# Fitting a nanobody to a bacterial monooxygenase

A proline sits beside a lysine in a helical stretch of our target, an antibiotic biosynthesis monooxygenase from Terriglobia. Its ring offers a small nonpolar surface, and its backbone nitrogen cannot donate a hydrogen bond.

Target sequence: MYGLIAKLTAVSGLRDELIKILEEGTRNMPGCRSYIVAKDAAEVNVVWVTEIWDSEASHQASLSLPAVKDAVGQAKPLVAGFERVAVTNPVGGVGFPSSD

Starting nanobody: QVQLVETGGGLVQAGGSLRLSCAASGRTSSIETMAWFRQAPGTEREFVALIFNSGRTLYADSVKGRFVISRDNDKNMAYLQMNSLKSEDTAIYYCGAWWDLDDEYDFEHVAKYYWGQGTQVTVSS

Co-folded model of the target and the binder:
């Protein structure tokens, strides 16, 4: 499995709209096992996105989906900063979408 | 390279209306998004409304149903019709414009932002 942890900083006042766009644009992504959008508890403009995919290839393919491309296009004006904090290989846990 | 000029601010009584205009000039091709923000003294600049080049709009909850954003893509103009104004709407209103610089895979290439100088709106109660 292929895991991503990203930090997005929204343009001031646009965090909630950014979250809406991300949630709506990512509902049907083949090979996506988890896509969690969270508000940072301290920084009012910071959003965390934690993803679990079947493979790096399934994640790469998702970037070509019309809904995802539309969501990225709408989200970019609302994003002041981006950091890929980690690339991971998820292995299990409570709420884990599958376990081998 | 891009200049934004806001007009239409002023003093208005509570319950009244104003219409703000924002003219973009310079390298204005490919403006994806135009927006209005506002800042009252002692506060952070806050989102009011935005409009994509497609005509899709987004509003802050505090102005929804009272404010209407529109744009004229041929003239690179954005407008903010502000109705049922409240004293809480008193602020400097800033126009912003964003470009999508490319269609890269993720958000590593953030949007280019341009801001106007602002126009004062004062709502007397």
């Amino acid at each position: 499995m292929y895991g991503l942890i990203a930090k997005l900083t929204a343009v001031s006042g646009l965090r909630d709209e950014l979250i809406k766009i991300l949630e709506e644009g990512t509902r049907n992504m083949p090979g996506c096992r988890s896509y969690i959008v969270a508000k940072d508890a301290a920084e009012v403009n910071v959003v965390w996105v934690t993803e679990i995919w079947d493979s790096e290839a399934s994640h790469q393919a998702s970037l070509s989906l019309p809904a995802v491309k539309d969501a990225v296009g709408q989200a970019k004006p609302l994003v002041a900063g981006f950091e890929r904090v980690a690339v991971t290989n998820p292995v299990g846990g409570v709420g884990f979408p599958s376990s081998d | 390279q891009v200049q934004l000029v806001e007009t239409g601010g002023g003093l208005v009584q509570a319950g009244g209306s104003l219409r703000l205009s924002c003219a973009a000039s310079g390298r204005t091709s490919s403006i994806e998004t135009m927006a209005w923000f506002r800042q009252a003294p002692g506060t952070e600049r806050e989102f009011v409304a935005l409009i994509f080049n497609s005509g899709r709009t987004l509003y802050a909850d505090s102005v929804k149903g009272r404010f209407v954003i529109s744009r004229d893509n041929d003239k690179n103009m954005a407008y903010l019709q502000m109705n049922s104004l409240k004293s809480e709407d008193t602020a400097i209103y800033y126009c912003g414009a964003w470009w999508d610089l490319d269609d890269e895979y993720d958000f590593e290439h953030v949007a280019k932002y341009y801001w106007g100088q602002g126009t004062q709106v004062t709502v007397s109660s």

Every structure and binding outcome here is a computer model's prediction, with nothing measured. Numbering is sequential along each chain.

Initially, the nanobody's Thr33, Trp98 and Tyr113 surround that proline, Pro77, while its Phe107 nestles among target residues including Leu8, Leu22, Val72 and Phe82. Each candidate is compared with the best design so far, the reference. Substitutions are always in the nanobody, and the partners they contact belong to the target.

## Leu50Met

Leu50Met, in CDR2, leaves predicted affinity about the same. Leucine only grazes Leu14 and Leu78, whereas flexible methionine rests against Pro77 and Leu78. The closer contact brings no evident benefit, and leucine stays.

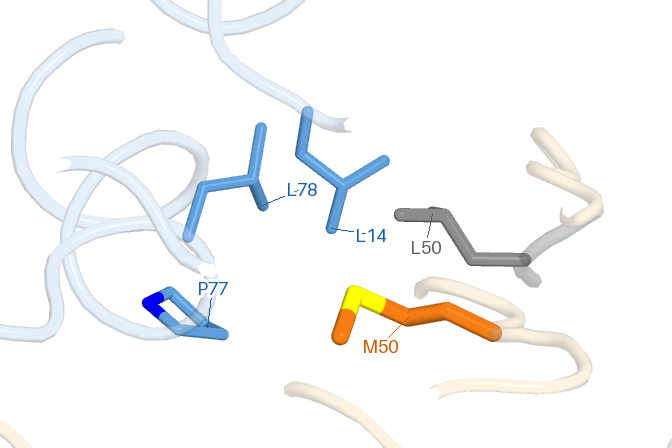
Leu50Met near Leu14, Pro77 and Leu78, with the old side chain gray, the new one orange and target residues blue. Only one of the repeated predictions is pictured each time, with dashes for its possible hydrogen bonds; the discussion ignores those that don't recur across predictions.

## Phe52Leu and His109Asp

Pairing Phe52Leu in CDR2 with His109Asp in CDR3 makes little difference to predicted binding. The nanobody repositions, and Leu52 meets Asp70 and Gly73 besides phenylalanine's partner, Gln74. Asp109 loses histidine's faint contact with Lys76. Neither substitution is kept.

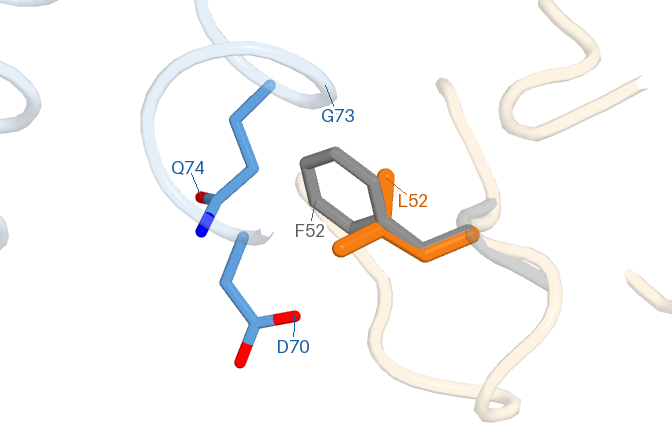
Phe52Leu beside Asp70, Gly73 and Gln74, with the old binder overlaid on the new pose.

## Phe107Arg

With Phe107Arg in CDR3, the nanobody is predicted to bind about as tightly. Charged arginine gives up phenylalanine's largely hydrophobic niche, but the nanobody settles differently, and Ala111 forms a backbone hydrogen bond with Val79. That rearrangement may compensate. The reference stands.

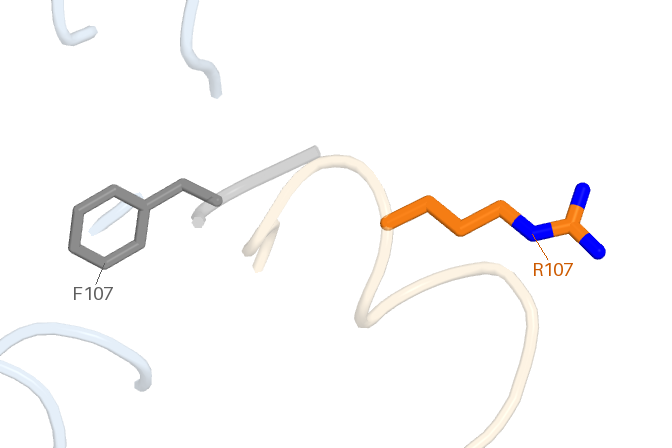
Phe107Arg, with the old binder overlaid on the new pose and no target residue close enough to draw.

## Asp106Thr

Asp106Thr, also in CDR3, is predicted to stabilize the complex greatly. Aspartate merely brushes Lys76, while threonine hydrogen-bonds to it through its own backbone. Asp100 also reaches Lys76, Tyr105 meets Val72, and Phe52 meets Pro77. The small, branched side chain may favor a better-fitting loop shape. This becomes the reference.

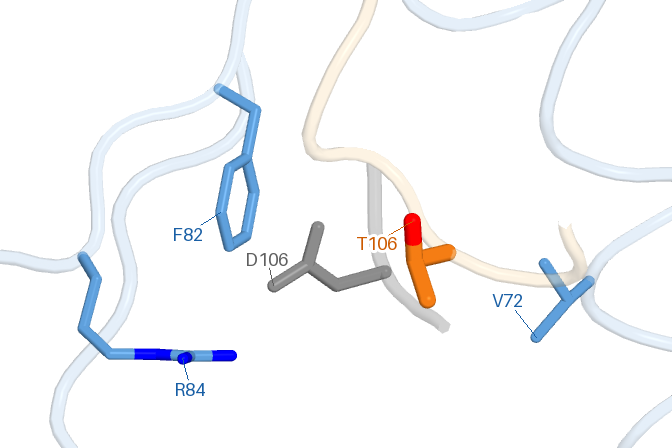
Asp106Thr with Val72, Phe82 and Arg84.

## Val110Leu

Predicted affinity is far lower after Val110Leu in CDR3. Valine lies along Val79, Ala80 and Gly81, but leucine retains only Gly81, and framework contacts with Ser12 and Gly13 disappear. The longer side chain probably fits this close approach poorly. Valine stays.

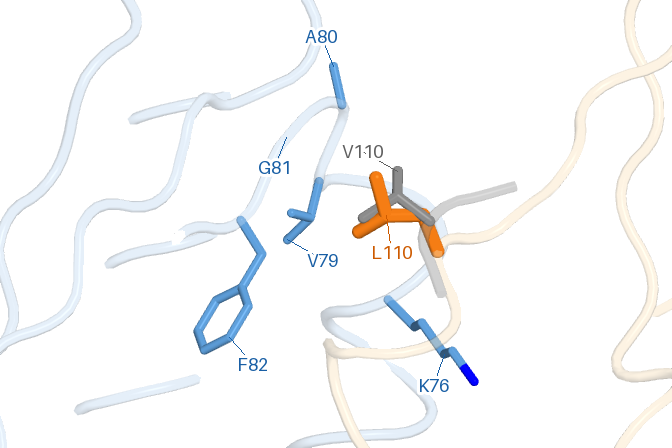
Val110Leu beside Val79, Ala80 and Gly81.

## Phe52Tyr and Leu58Ile

A candidate carrying Phe52Tyr and Leu58Ile, both in CDR2, is predicted to bind more tightly. Tyrosine preserves the ring's contacts with Gln74 and Pro77, and its hydroxyl allows a hydrogen bond to the Gln74 backbone. Isoleucine keeps Leu78 and adds Glu17. Either could be responsible, and both enter the reference.

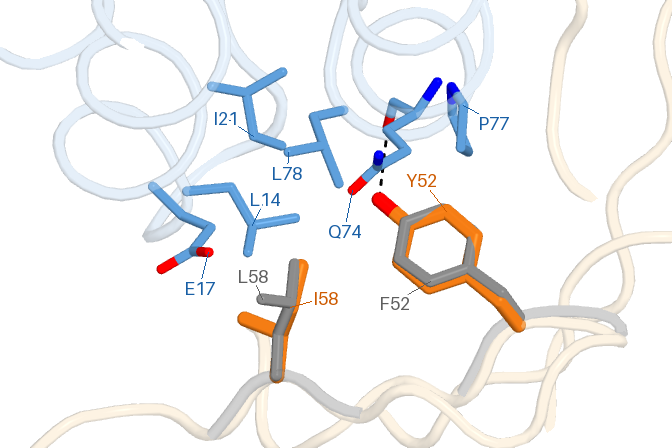
Phe52Tyr and Leu58Ile among Glu17, Gln74, Pro77 and Leu78.

## Glu104Asp

Glu104Asp in CDR3 lowers predicted affinity. The shorter acid trades a backbone hydrogen bond to Lys76 for a salt bridge, and neighboring Tyr105 loses Val72. The new charge pair apparently does not cover those losses, so glutamate remains.

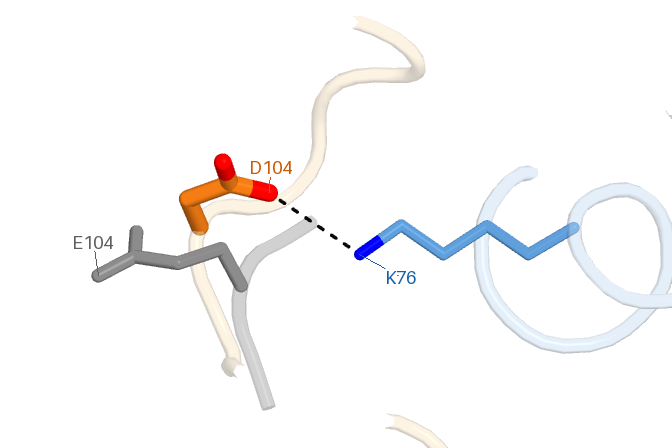
Glu104Asp beside Lys76.

## Leu50Thr and Asp100Gly

Together, Leu50Thr in CDR2 and Asp100Gly in CDR3 are predicted to destabilize the complex severely. Threonine loses leucine's light touch on Leu78, and glycine cannot reproduce aspartate's salt bridge and close contact with Lys76. Val110 also leaves Val79 and Gly81. The lost charge is a plausible cause, though this pair cannot isolate it. Both are dropped.

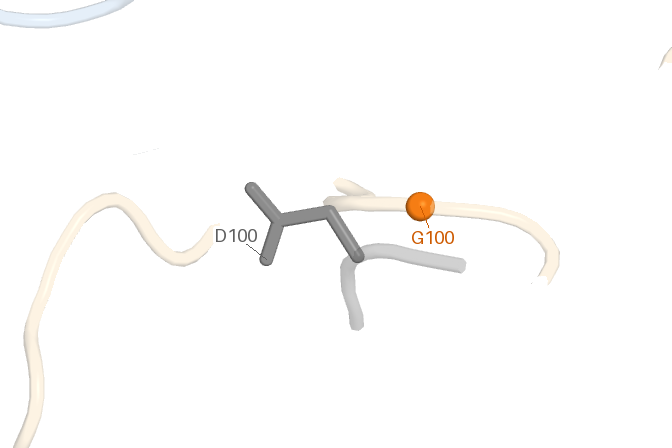
Asp100Gly, with the old binder overlaid on the new pose and no target residue within drawing range.

## Thr33Val and Arg56Lys

Combining Thr33Val in CDR1 with Arg56Lys in CDR2 raises predicted affinity. Valine keeps threonine's contact with Pro77 and may suit the nonpolar ring better. Lysine retains arginine's hydrogen bond to Gln74 but loses its salt bridge with Glu17. Elsewhere, Leu50 gains Leu14 and Tyr52 loses Pro77. The credit cannot be divided, and the pair joins the reference.

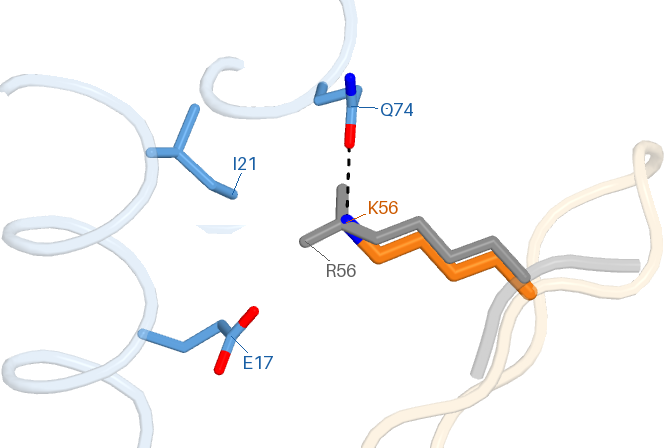
Arg56Lys near Glu17, Ile21 and Gln74.

## Trp98Tyr and Tyr105Phe

With Trp98Tyr and Tyr105Phe in CDR3, the nanobody is predicted to bind more weakly. Position 98 still touches Lys76 and Pro77, and position 105 still touches Lys69 and Val72. Val110 loses Val79, but the contacts otherwise explain little. Neither is retained.

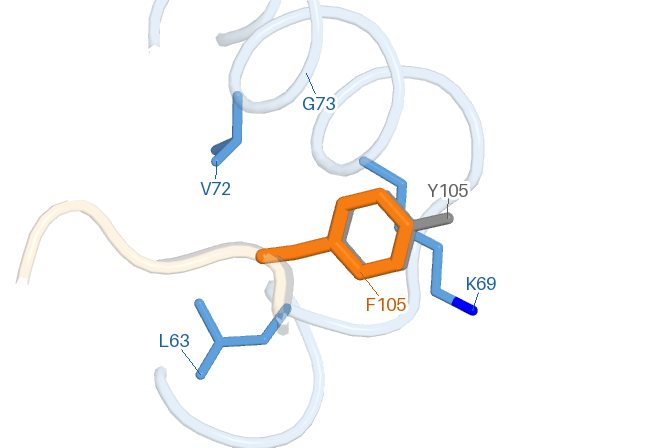
Tyr105Phe with Leu63, Lys69, Val72 and Gly73.

## Ser54Gly

Ser54Gly in CDR2 leaves predicted affinity essentially unchanged. Neither residue makes lasting contact with the target, which may explain the indifference. Serine stays.

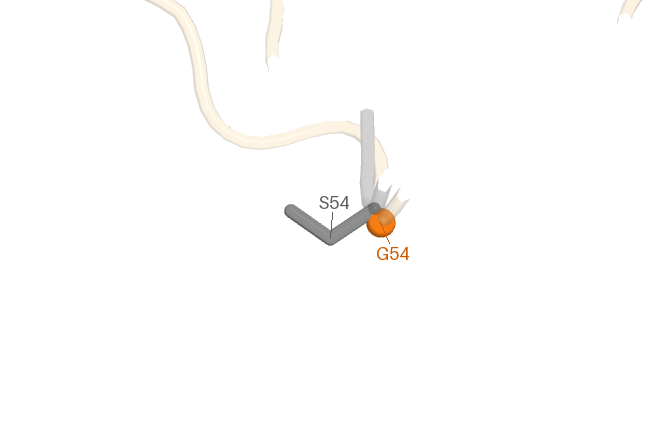
Ser54Gly, with no target residue near enough to show.

## Trp98Tyr and Glu104Asp

Trp98Tyr alongside Glu104Asp is predicted to destabilize the complex. Tyrosine keeps tryptophan's partners, and Asp104 again swaps its backbone hydrogen bond for a salt bridge to Lys76. Meanwhile, Asp102 loses its own bridge to that lysine, so one charge pair replaces another, and Val110 loses Val79. The reference holds.

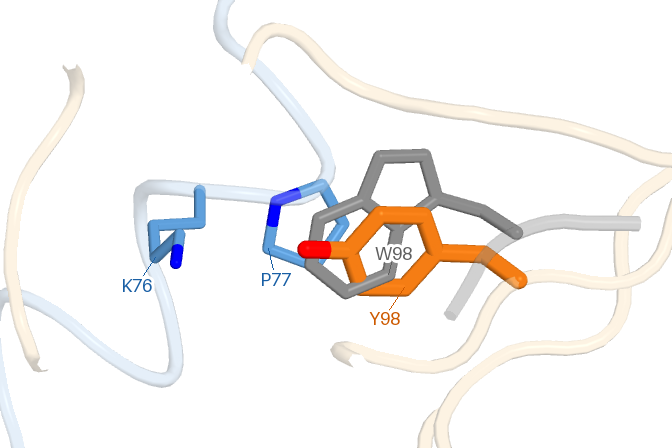
Trp98Tyr beside Lys76 and Pro77.

## Trp98Lys and Val110Leu

The candidate with Trp98Lys and Val110Leu is predicted to bind far more weakly. Lys98 still touches Pro77 and hydrogen-bonds to the Lys76 backbone, but brings positive charge near that lysine, which Asp100 releases. Leu110 loses Ala80. Since Val110Leu was costly alone, the share due to Trp98Lys is unclear. Both are discarded.

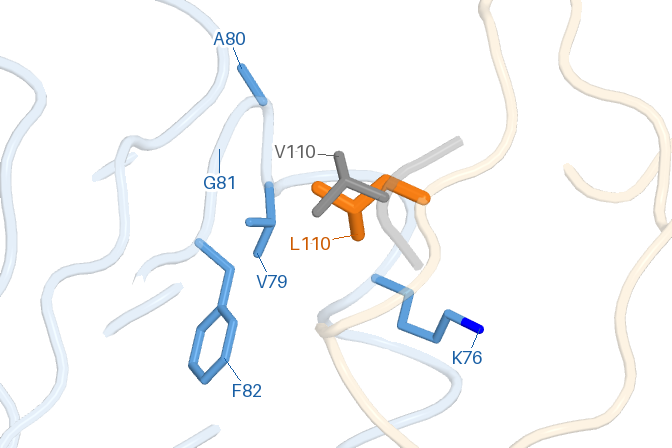
Val110Leu near Lys76, Val79, Ala80 and Gly81.

## Glu104Asp on the updated reference

This time, Glu104Asp alone has little effect on predicted affinity. The same exchange of backbone hydrogen bond for salt bridge occurs at Lys76, but Tyr105 keeps Val72 and Tyr52 regains Pro77. Its cost seems to depend on context, and glutamate stays.

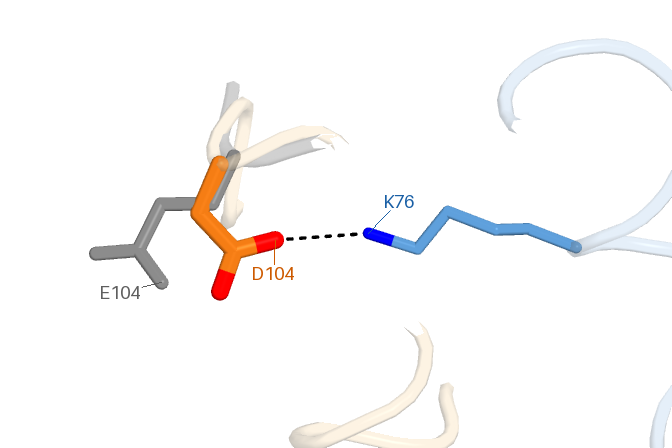
Glu104Asp and the target's Lys76.

## Asp100Ile

Asp100Ile sharply lowers predicted affinity. Isoleucine loses both the salt bridge and the close contact with Lys76, and new contacts there from His109 and Ala111 do not compensate. Along with the glycine candidate, this suggests that the position needs its negative charge. Aspartate is retained.

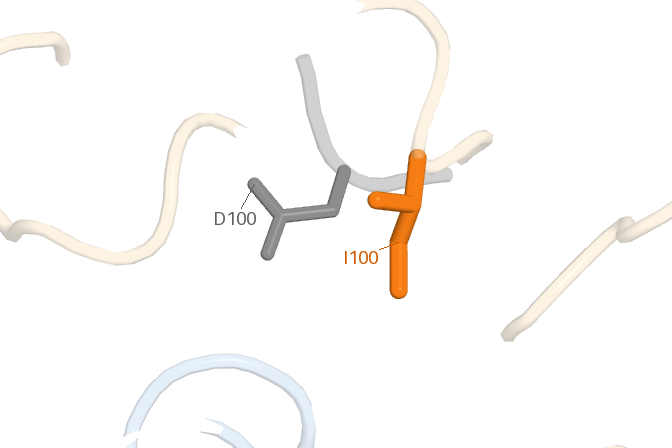
Asp100Ile, with the old binder overlaid on the new pose and no target residue close enough to appear.

## Trp98Tyr

By itself, Trp98Tyr is predicted to weaken binding. The smaller ring still meets Lys76 and Pro77, but the bridge from Asp102 to Lys76 disappears. Tryptophan's broader face may help organize the loop around the lysine, and it stays.

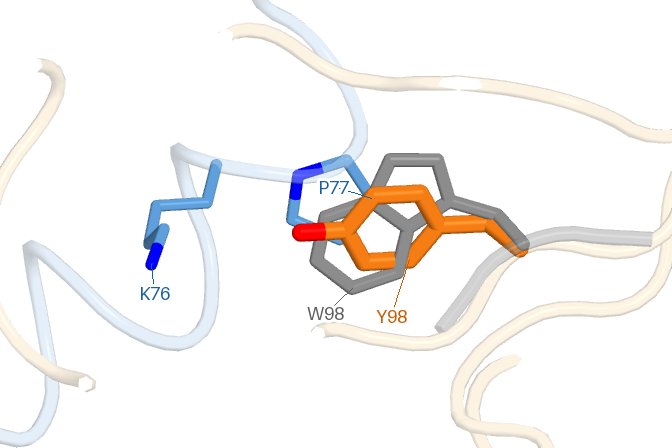
Trp98Tyr against Lys76 and Pro77.

## Tyr105Glu and Phe107Met

Introducing Tyr105Glu with Phe107Met lowers predicted affinity. Glutamate only skims Leu63, Val72 and Lys76, where tyrosine lay against Lys69 and Val72. Methionine keeps Val72, Ala75 and Phe82 but misses Leu8, Leu22, Lys76 and Val79. Losing either ring could be responsible, and both are preserved.

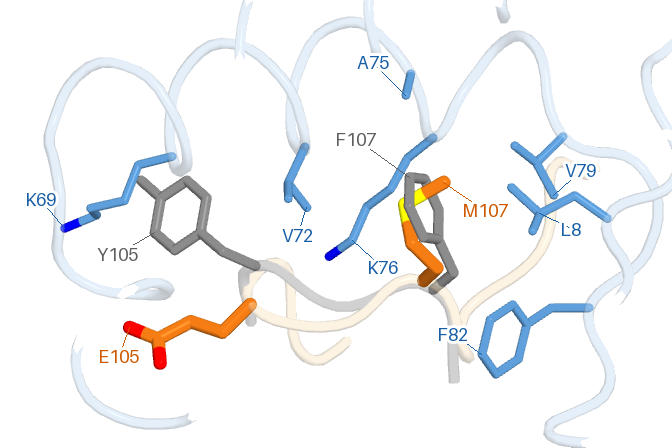
Tyr105Glu and Phe107Met near Leu8, Lys69, Val72, Ala75 and Phe82.

## Tyr52Asp

After Tyr52Asp, the nanobody is predicted to bind much more weakly. Aspartate loses the ring's contact with Gln74 and the hydrogen bond to its backbone, while Leu50 leaves Leu14. A short, charged side chain probably cannot fill a space that accommodates leucine, phenylalanine or tyrosine. Tyrosine remains.

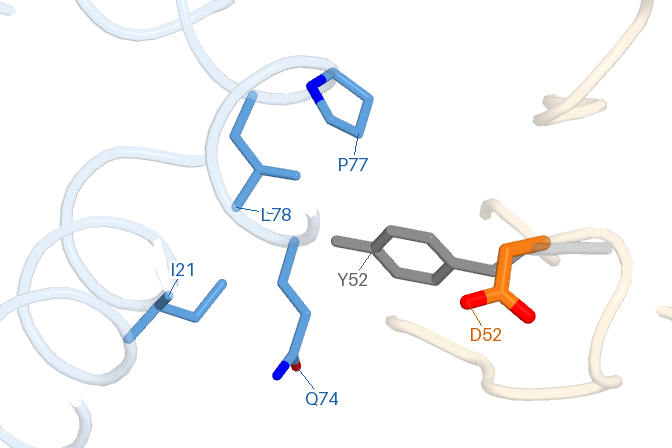
Tyr52Asp with Ile21, Gln74, Pro77 and Leu78.

## Thr106Leu

Thr106Leu is predicted to destabilize the complex. Leucine just grazes Val72, and Lys76 loses both the backbone hydrogen bond from this position and its bridge to Asp102. Neither aspartate nor leucine forms that hydrogen bond, suggesting that threonine positions the backbone particularly well. Threonine is kept.

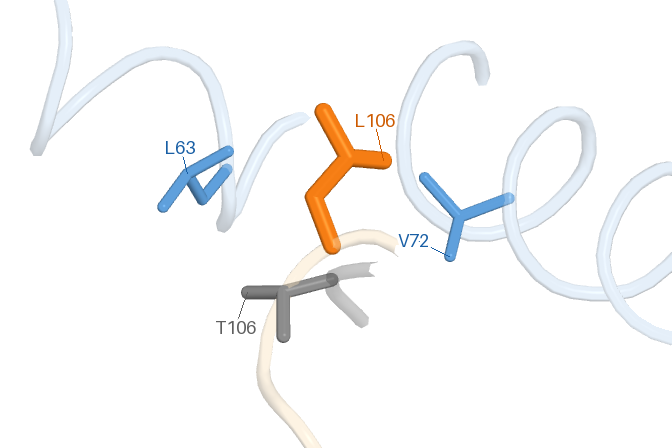
Thr106Leu beside Leu63 and Val72.

## The resulting design

The best design carries Thr33Val, Phe52Tyr, Arg56Lys, Leu58Ile and Asp106Thr. It is predicted to bind far more tightly than the starting nanobody, with a confidently modelled interface.

Final nanobody: QVQLVETGGGLVQAGGSLRLSCAASGRTSSIEVMAWFRQAPGTEREFVALIYNSGKTIYADSVKGRFVISRDNDKNMAYLQMNSLKSEDTAIYYCGAWWDLDDEYTFEHVAKYYWGQGTQVTVSS

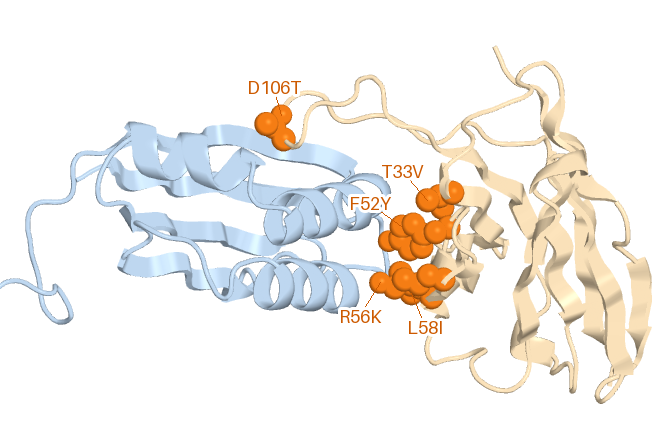
The final complex, with the target pale blue, the binder pale orange and side chains that differ from the start shown as orange spheres.

## What this target wants

The predictions favor a CDR3 wrapped around the target's Lys76. The nanobody's Asp100 and Asp102 supply salt bridges, Glu104 and Thr106 supply backbone hydrogen bonds, and Trp98 covers both Lys76 and Pro77. Compact Val110 suits the target's Val79 to Gly81 stretch. Aromatic Tyr105 and Phe107 are favored jointly near the target's Val72, although an early candidate tolerates Phe107Arg by repositioning.

Outside CDR3, the predictions favor tyrosine at 52 and lysine at 56 facing the target's Gln74, valine at 33 against its Pro77, and isoleucine at 58 against its Leu78, though these gains arrive in pairs.

On the nanobody, the predictions argue against removing the charge at 100, shrinking the ring at 98, placing leucine at 110, or putting aspartate at 52. At 106, they prefer threonine to both aspartate and leucine.